# Mutating a nanobody against a HicB family antitoxin

The target is a HicB family antitoxin from a type II toxin-antitoxin system of Desulfuromonadia, possibly a single domain of it.

Target sequence: MSTYRYPYSITCDEAGFYLVKFPDLHGAATDGKTREEALAEAEDCLAEAVAGYLVRRERVPESTYTDGDAFVSLDPLLATKAALNNAMLDAGLTRTDLAARLGVDEKIVRRLLDPKHQSHIRAVLHAAALLGLKAEVRFERAA

Starting nanobody, numbered sequentially along the chain: QVQLQESGGGLVQAGGSLRLSCAASGNLFHIFHLGWYRQAPGKEREFVAAINRNGDTNYADSVKGRFTISRDNAKNTVYLQMNSLKPEDTAVYYCASNGGDYWGQGTQVTVSS

Modelled complex:
């Protein structure tokens, strides 16, 4: 079961800047002048790091999140695209293979996997369901 | 894998000005801020000023209003404009990334009375 909560660390250095790092994602880090500003940048930082994996057609790393970790949740549409990407890689399927299963042109599949394309989340979920994925959405009160 | 090269130090009379430069080269992907630190003989190194990617700045109280840090993203270079220099500003000035991940070799600033 994949989760798209990524744990982070935050530290303040002698220069007074706050540095946020996501250990599960290569090079995913950002900073801010205050703790709040650094954390506000962290969502975009996480999204850009994941988007990089999708552009390179690489497997998005699994989160090591455990109960009690400080975390950032990935944008739901991008998380769905990451799940589809990883399911295709795990199954050894090309974009052409998935297009054939969906009965669509390969360009449609390319857009479903494109981190910058504003796909309807239902379309991405439908493609993921063909690969045997079931999705859950969980809401929790912000701390 | 990151190199920081300071320049612009020298001898100046009190009340004068100097501009220090720190040119960064190598793999800069993980550099989130650059800053200046100084160490006078027999004293501990102290923070002077820093600037991050967004242009946010922090200054030590002892230099506020006299020193200005700035950056040129095209040149990967950070500048420290030092105005109204005092003899107590005499030190070796070091450029450092992320509060100490990488350090330059330092440039001497001497302020004569």
């Amino acid at each position: 079961m994949s989760t798209y909560r990524y744990p982070y660390s935050i530290t303040c250095d002698e220069a007074g800047f706050y540095l946020v790092k996501f250990p599960d994602l290569h090079g995913a880090a950002t900073d801010g002048k205050t703790r709040e500003e650094a954390l506000a940048e962290a969502e975009d930082c996480l999204a850009e790091a994941v988007a990089g994996y999708l552009v390179r057609r690489e497997r998005v790393p699994e989160s090591t999140y455990t109960d009690g970790d400080a975390f950032v949740s990935l944008d739901p549409l991008l998380a769905t695209k990451a799940a589809l990407n990883n399911a295709m890689l795990d199954a050894g399927l090309t974009r052409t293979d998935l297009a054939a299963r969906l009965g669509v042109d390969e360009k449609i599949v390319r857009r479903l996997l494109d981190p910058k394309h504003q796909s309807h989340i239902r379309a991405v979920l439908h493609a993921a369901a063909l690969l045997g994925l079931k999705a859950e959405v969980r809401f929790e009160r912000a701390a | 894998q990151v190199q920081l090269q300071e320049s612009g130090g020298g001898l100046v009379q009190a009340g004068g000005s100097l501009r220090l430069s720190c040119a960064a080269s190598g793999n800069l992907f993980h550099i989130f801020h650059l800053g200046w630190y100084r160490q006078a003989p027999g004293k501990e190194r102290e923070f002077v000023a820093a600037i991050n990617r967004n242009g946010d700045t922090n200054y030590a109280d002892s230099v506020k209003g006299r020193f200005t840090i700035s950056r040129d993203n095209a040149k990967n270079t950070v500048y420290l404009q030092m105005n109204s220099l005092k003899p107590e500003d005499t030190a070796v000035y070091y450029c450092a990334s992320n509060g100490g991940d990488y350090w330059g070799q330092g440039t001497q600033v001497t302020v004569s009375s």

Every structure and binding verdict here comes from computation, and none from experiment.

## 1. T57F and N58S

In the binder's CDR2, the T57 backbone hydrogen-bonds to target K33, and N58 to the backbone of target A15. What do phenylalanine and serine do in their place?

Result: The design underperforms the starting nanobody in silico, so the start remains the template, the best design so far. S58 keeps the A15 bond, but F57 loses the K33 bond and only grazes target F17. Either mutation could be responsible.

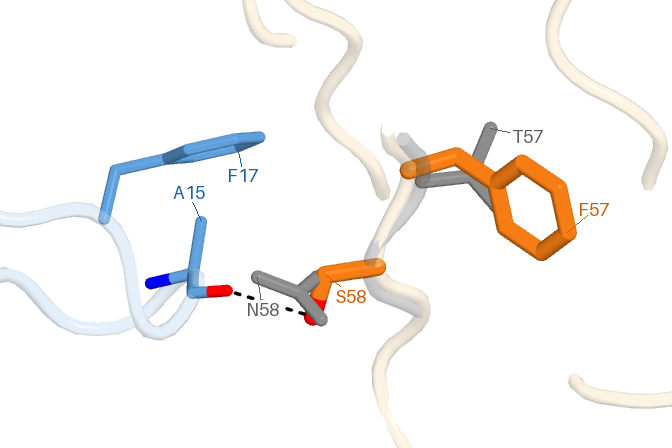
N58S and T57F near target A15 and F17, with the old binder laid onto the new pose, old side chains gray, new ones orange and target residues blue. Here and below, any dashes link polar atoms that lie close in one sampled model; the description keeps to bonds found in a majority of the models.

## 2. H30D, I51V, N58F and G99S

Binder H30 in CDR1 rests on target G27, and N58 bonds to target A15. I51 in CDR2 and G99 in CDR3 brush target F17 and D13, respectively. What if all four change?

Result: By the model, binding is far less likely. No reliable pose emerges, so contacts cannot explain the drop.

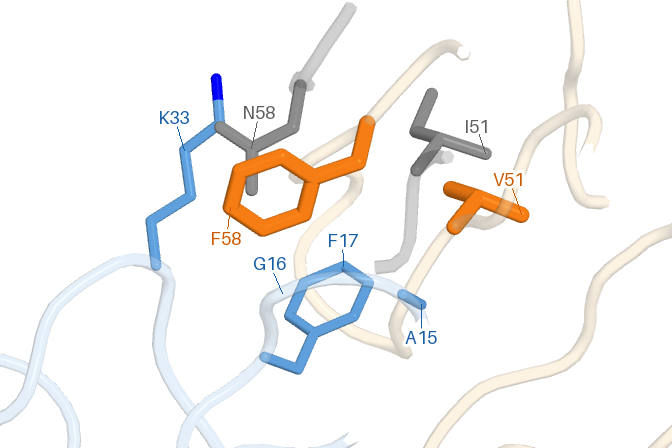
N58F and I51V with target A15, G16, F17 and K33.

## 3. G100L

G100 in CDR3 has no consistent contact with the target. How does leucine fare there?

Result: It outperforms the template in silico, and G100L is carried forward. L100 packs against target L19, K21 and A29, probably supplying nonpolar surface that glycine lacks. CDR1 contacts shift too: F29 gains target A49 and R56, H30 gains target C45, and F32 loses its packing on target L19, A29 and D31.

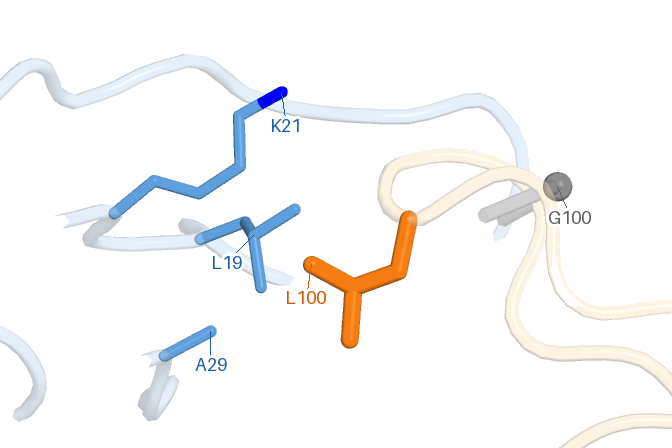
G100L with target L19, K21 and A29, the old binder overlaid on the new pose.

## 4. F32P and N54R

F32 in CDR1 now only skims target A29 and D31, while N54 in CDR2 hardly reaches target E41. What comes of proline and arginine?

Result: This design is more likely to bind, by the model, and becomes the template. P32 nestles against target L19, A29, T30 and D31. R54 forms salt bridges with target D31 and E41 and bonds to the D31 backbone, while binder R53 switches its salt bridge from target E41 to E48. A compact ring and a positive charge both seem suited to this partly acidic surface, though their contributions cannot be separated.

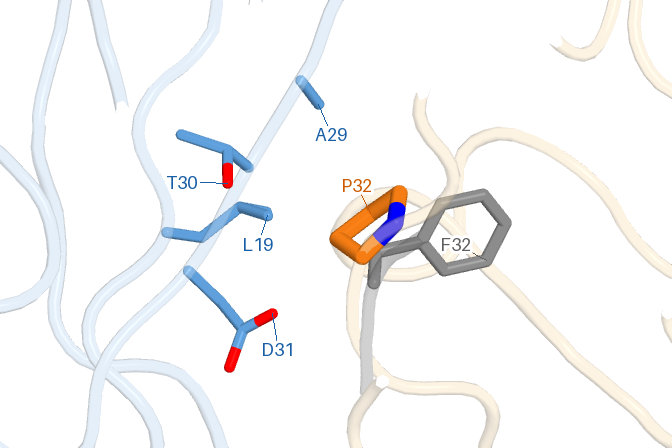
F32P with target L19, A29, T30 and D31.

## 5. N58I

Binder N58 hydrogen-bonds to the backbone of target A15 and lies against target F17. What happens with a nonpolar side chain of similar size?

Result: Isoleucine underperforms in silico. It packs against target A15, G16 and F17, but the hydrogen bond is gone, and binder H33 loses target L19. The extra packing apparently does not repay those losses.

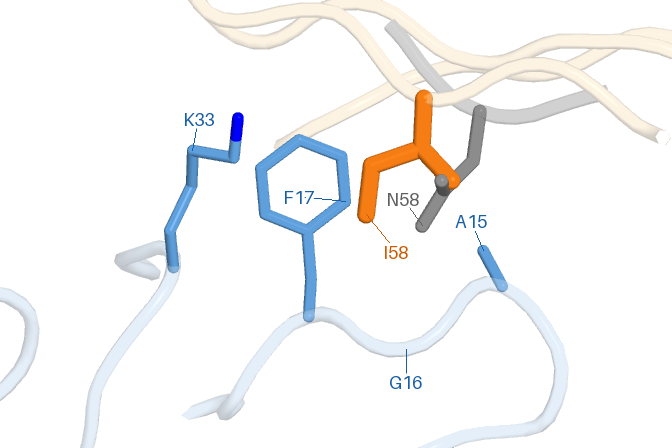
N58I with target A15, G16, F17 and K33.

## 6. H30I, N52S, T57S and D101N

Binder H30 now bonds to target T30 and E48 and touches C45. In CDR2, N52 bonds to target D31 and leans on F17, which T57 grazes. D101 in CDR3 pairs with target K21. How do four replacements compare?

Result: The model makes this design less likely to bind. I30 and S52 keep some packing but lose their hydrogen bonds, S57 still grazes F17, and N101 gives up the salt bridge. Shedding several polar contacts together may be the cost.

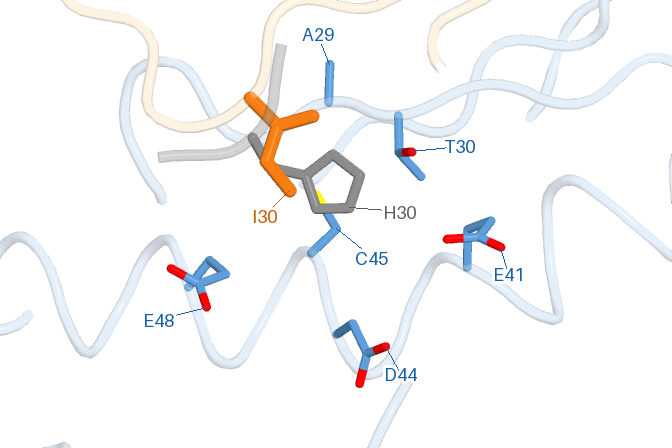
H30I with target A29, T30, E41, D44, C45 and E48.

## 7. N98S

N98 in CDR3 hydrogen-bonds through its backbone to target K21, and also bonds to the backbone of target G27. What does the shorter serine do?

Result: The design ties with the template in silico and is not adopted. S98 loses both bonds and merely brushes target D13 and E14, suggesting that those bonds contribute little overall.

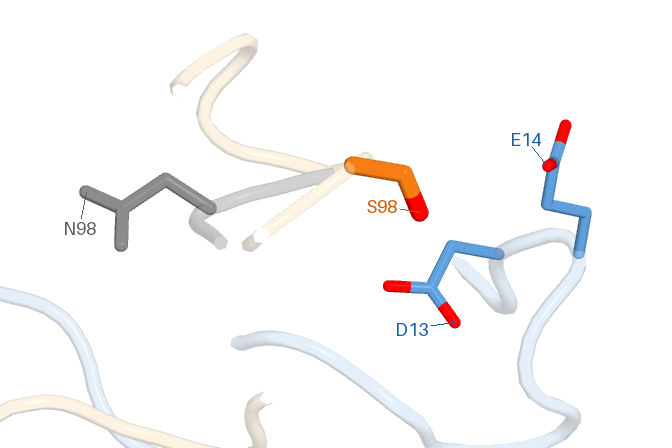
N98S with target D13 and E14, the old binder overlaid on the new pose.

## 8. N52E

Binder N52 sits against target F17 and D31, hydrogen-bonding to the latter. How does glutamate compare?

Result: It is far less likely to bind, by the model. E52 still touches F17, but loses the bond and brings negative charge close to target D31 and E37. Repulsion probably adds to the cost of removing a well-placed neutral amide.

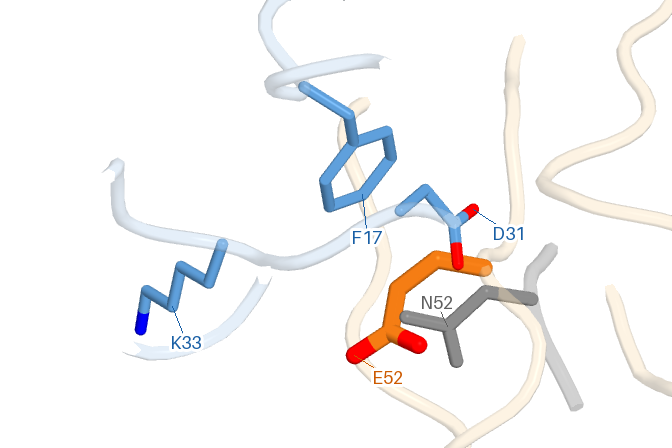
N52E with target F17, D31 and K33.

## 9. G99F

Binder G99 makes only glancing contact with target D13, L19 and K21. What if it carries an aromatic ring?

Result: In silico, the design underperforms. F99 packs against target K21, G27 and A29, but binder F29 loses target G52 and binder H30 loses target T30. A side chain here may alter how the loops settle, or restrict a backbone shape that glycine allows.

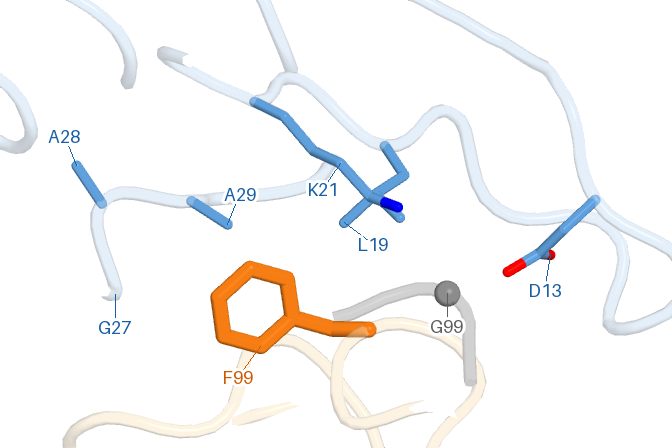
G99F with target D13, L19, K21, G27, A28 and A29.

## 10. F29G and H30I

In CDR1, F29 lies against target G52 and R56, while H30 engages target T30, C45 and E48. What follows from replacing both rings?

Result: Binding is about as likely as before, by the model, and the template stays. I30 rests on target G27, which G29 just brushes, and binder R53 loses its salt bridge to target E48. With so much lost to so little effect, these contacts look dispensable.

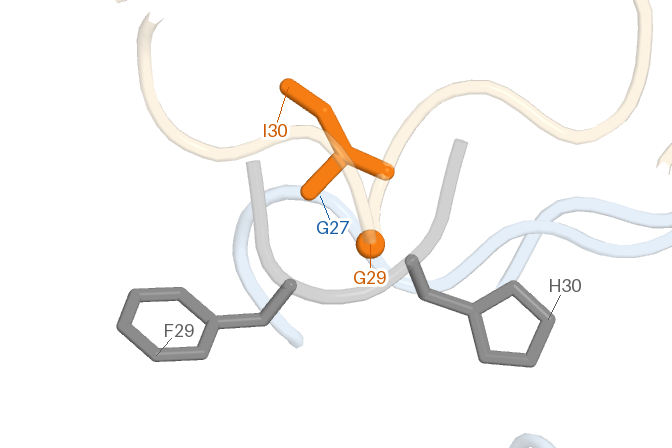
H30I and F29G with target G27, the old binder overlaid on the new pose.

## 11. R54N and N58D

Binder R54 bridges target D31 and E41, and N58 contacts target A15 and F17. What if one reverts to asparagine and the other becomes aspartate?

Result: The design underperforms by a wide margin in silico. N54 scarcely reaches E41, and D58 loses its hydrogen bond, only skimming target A15, G16 and F17. Binder R53 also loses target E48. Removing positive charge and adding negative charge probably suits this acidic face poorly.

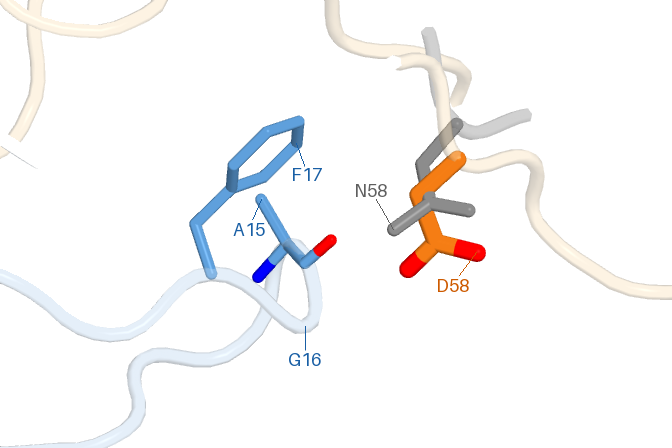
N58D with target A15, G16 and F17.

## 12. N27G, R54V, N98L and G99L

N27 in CDR1 grazes target R56, and binder R54 pairs with target D31 and E41. In CDR3, N98 bonds to target K21 and G27, while G99 skims target D13, L19 and K21. How do glycine and three nonpolar residues fare?

Result: Binding becomes much less likely, by the model. Binder G27 and V54 make no lasting contact, L98 brushes target D13, and L99 leans on K21. The missing arginine salt bridges are a plausible cause, though not isolated here.

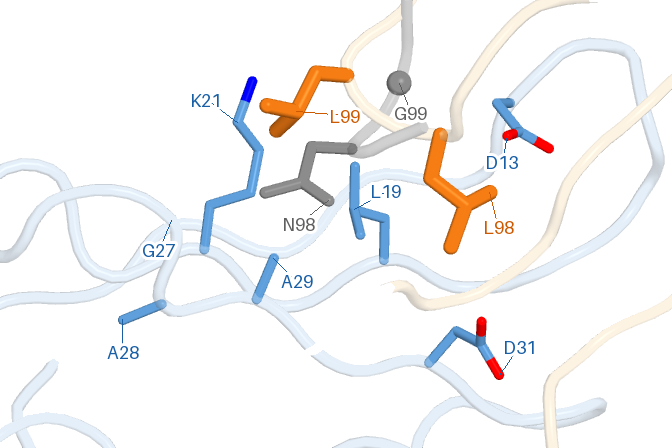
G99L and N98L with target D13, L19, K21, G27, A28, A29 and D31.

## 13. G99T and D101Y

Binder G99 sits lightly by target D13, L19 and K21, and D101 forms a salt bridge with that lysine. What do threonine and tyrosine change?

Result: The pair underperforms the template in silico. T99 only grazes L19 and K21, and Y101 finds no stable partner. CDR1 loses the same contacts as in design 9, hinting that replacing G99 is part of the problem.

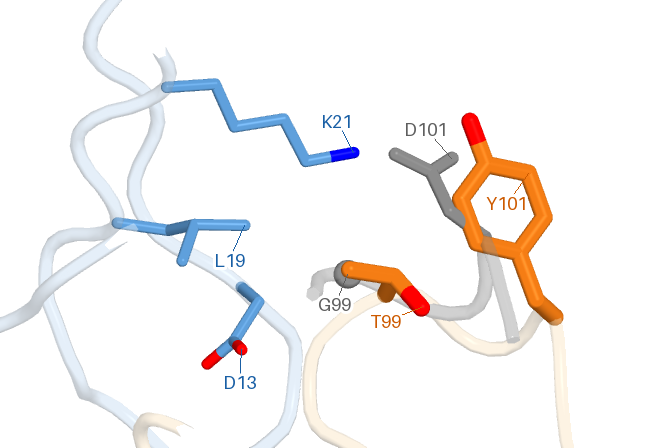
G99T and D101Y with target D13, L19 and K21.

## 14. L28I, F29G, D56N and N98S

In CDR1, L28 has no regular partner, while F29 touches target G52 and R56. D56 in CDR2 lies on target F17 and pairs with K33, close to the like-charged E37. Binder N98 bonds to target K21 and G27. What is the net effect of changing them?

Result: The design performs about level with the template in silico, so nothing carries forward. N56 keeps its packing, shedding both the salt bridge and the charge conflict, which may offset each other. I28 stays unengaged, while G29 and S98 just brush target E48 and D13, respectively.

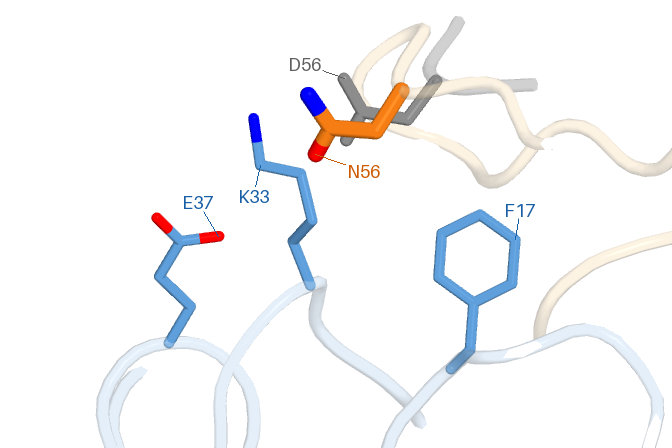
D56N with target F17, K33 and E37.

## 15. N27G, R54H, N98T and G99Y

Binder N27 and G99 touch the target only lightly, whereas R54 bridges target D31 and E41 and N98 bonds to target K21 and G27. Where does this set of mutations lead?

Result: By the model, the design is far less likely to bind. H54 hydrogen-bonds to E41 but forms no salt bridge. Y99 packs against target L19, T98 grazes target D13, and binder G27 is unengaged. Shorter and mostly neutral, histidine is probably a poor substitute for arginine, and losing G99 may compound that.

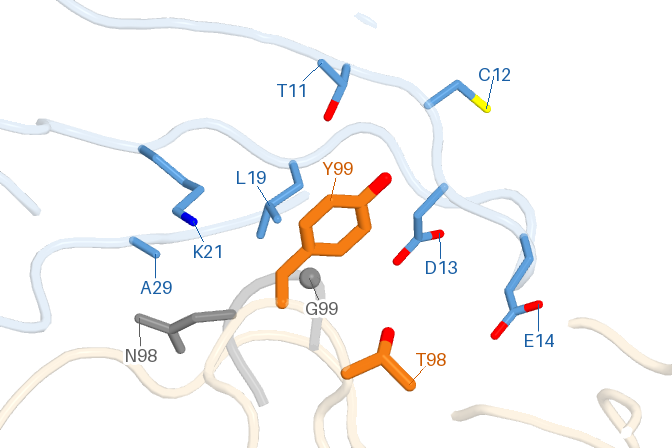
G99Y and N98T with target T11, C12, D13, E14, L19, K21 and A29.

## 16. I31L, A50V, D56S and N98Y

I31 in CDR1 skims target A29. A50 and D56 in CDR2 both touch target F17, with D56 also pairing with K33, and binder N98 bonds to target K21 and G27. How does the interface respond to replacing all four?

Result: The design heavily underperforms in silico. V50 touches target A15 and F17, S56 keeps its packing without the salt bridge, and L31 and Y98 hold no contact. Binder H33 loses target F17 and L19, and P32 loses target D31. Valine may crowd the space around F17, but any of the mutations could contribute.

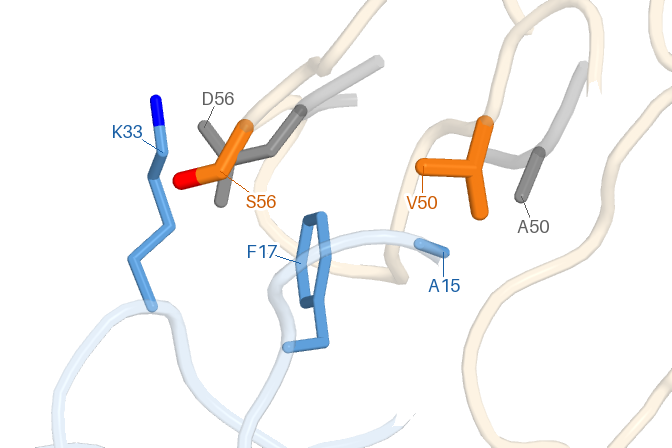
D56S and A50V with target A15, F17 and K33.

## 17. L28I, D56E, N98S and D101E

Binder L28 is unengaged, D56 contacts target F17 and K33, N98 bonds to target K21 and G27, and D101 pairs with K21. What happens when both aspartates lengthen alongside L28I and N98S?

Result: The design outperforms the template in silico, and all four mutations carry forward. S98 packs against target L19, while I28 and E101 lack stable contacts. E56 touches K33 without a salt bridge and sits near the acidic target D31 and E37. These contacts do not explain the gain. It may be indirect, since binder H33 gains a hydrogen bond to D31, and the T57 backbone one to K33, though both also appear in design 13.

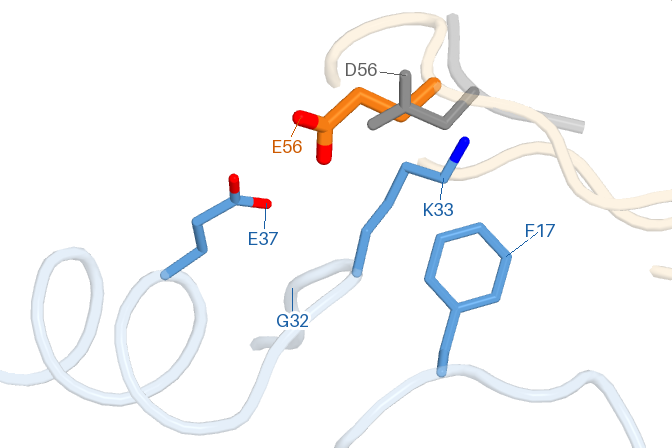
D56E with target F17, G32, K33 and E37.

## 18. G99F

In the new template, the backbone of binder G99 hydrogen-bonds to target D13. How does phenylalanine fare in this setting?

Result: It is again less likely to bind, by the model. F99 packs against target L19, but the D13 bond disappears, binder S98 loses L19, and L100 loses target E14. The ring appears to win its contact at its neighbours' expense.

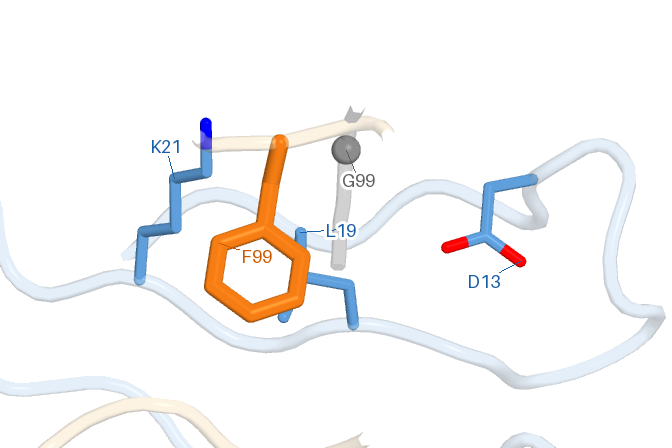
G99F with target D13, L19 and K21.

## What the predictions favor

Design 17 is the overall best and, by the model, far more likely to bind than the start, with a confidently predicted interface. It carries L28I, F32P, N54R, D56E, N98S, G100L and D101E.

Final sequence: QVQLQESGGGLVQAGGSLRLSCAASGNIFHIPHLGWYRQAPGKEREFVAAINRRGETNYADSVKGRFTISRDNAKNTVYLQMNSLKPEDTAVYYCASSGLEYWGQGTQVTVSS

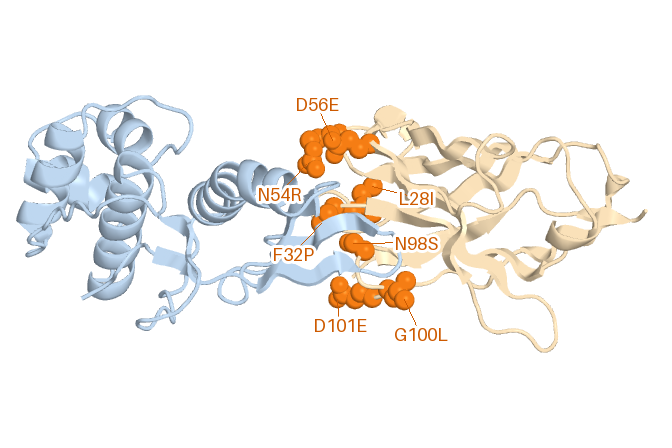
The whole final complex, with the target pale blue, the binder pale orange and side chains that differ from the start as orange spheres.

The predictions favor a binder that closely surrounds F17 and D31 on the target's strands. Binder H33, A50, N52 and N58 all pack against F17, while the compact P32 covers target L19 and A29 through D31. Neutral amides are preferred at binder positions 52 and 58, where they hydrogen-bond to target D31 and to the backbone of A15 and G16, respectively. Position 54 appears to need a long, positive side chain that reaches both target D31 and E41, although arginine is never tested alone.

In CDR3, the model favors glycine at 99 and leucine over glycine at 100. Binder positions 28, 29, 30, 56, 98 and 101 tolerate at least some mutations. The changes to avoid are an acid at 52, loss of the amide at 58 or the arginine at 54, and bulk at 99, even when it adds packing.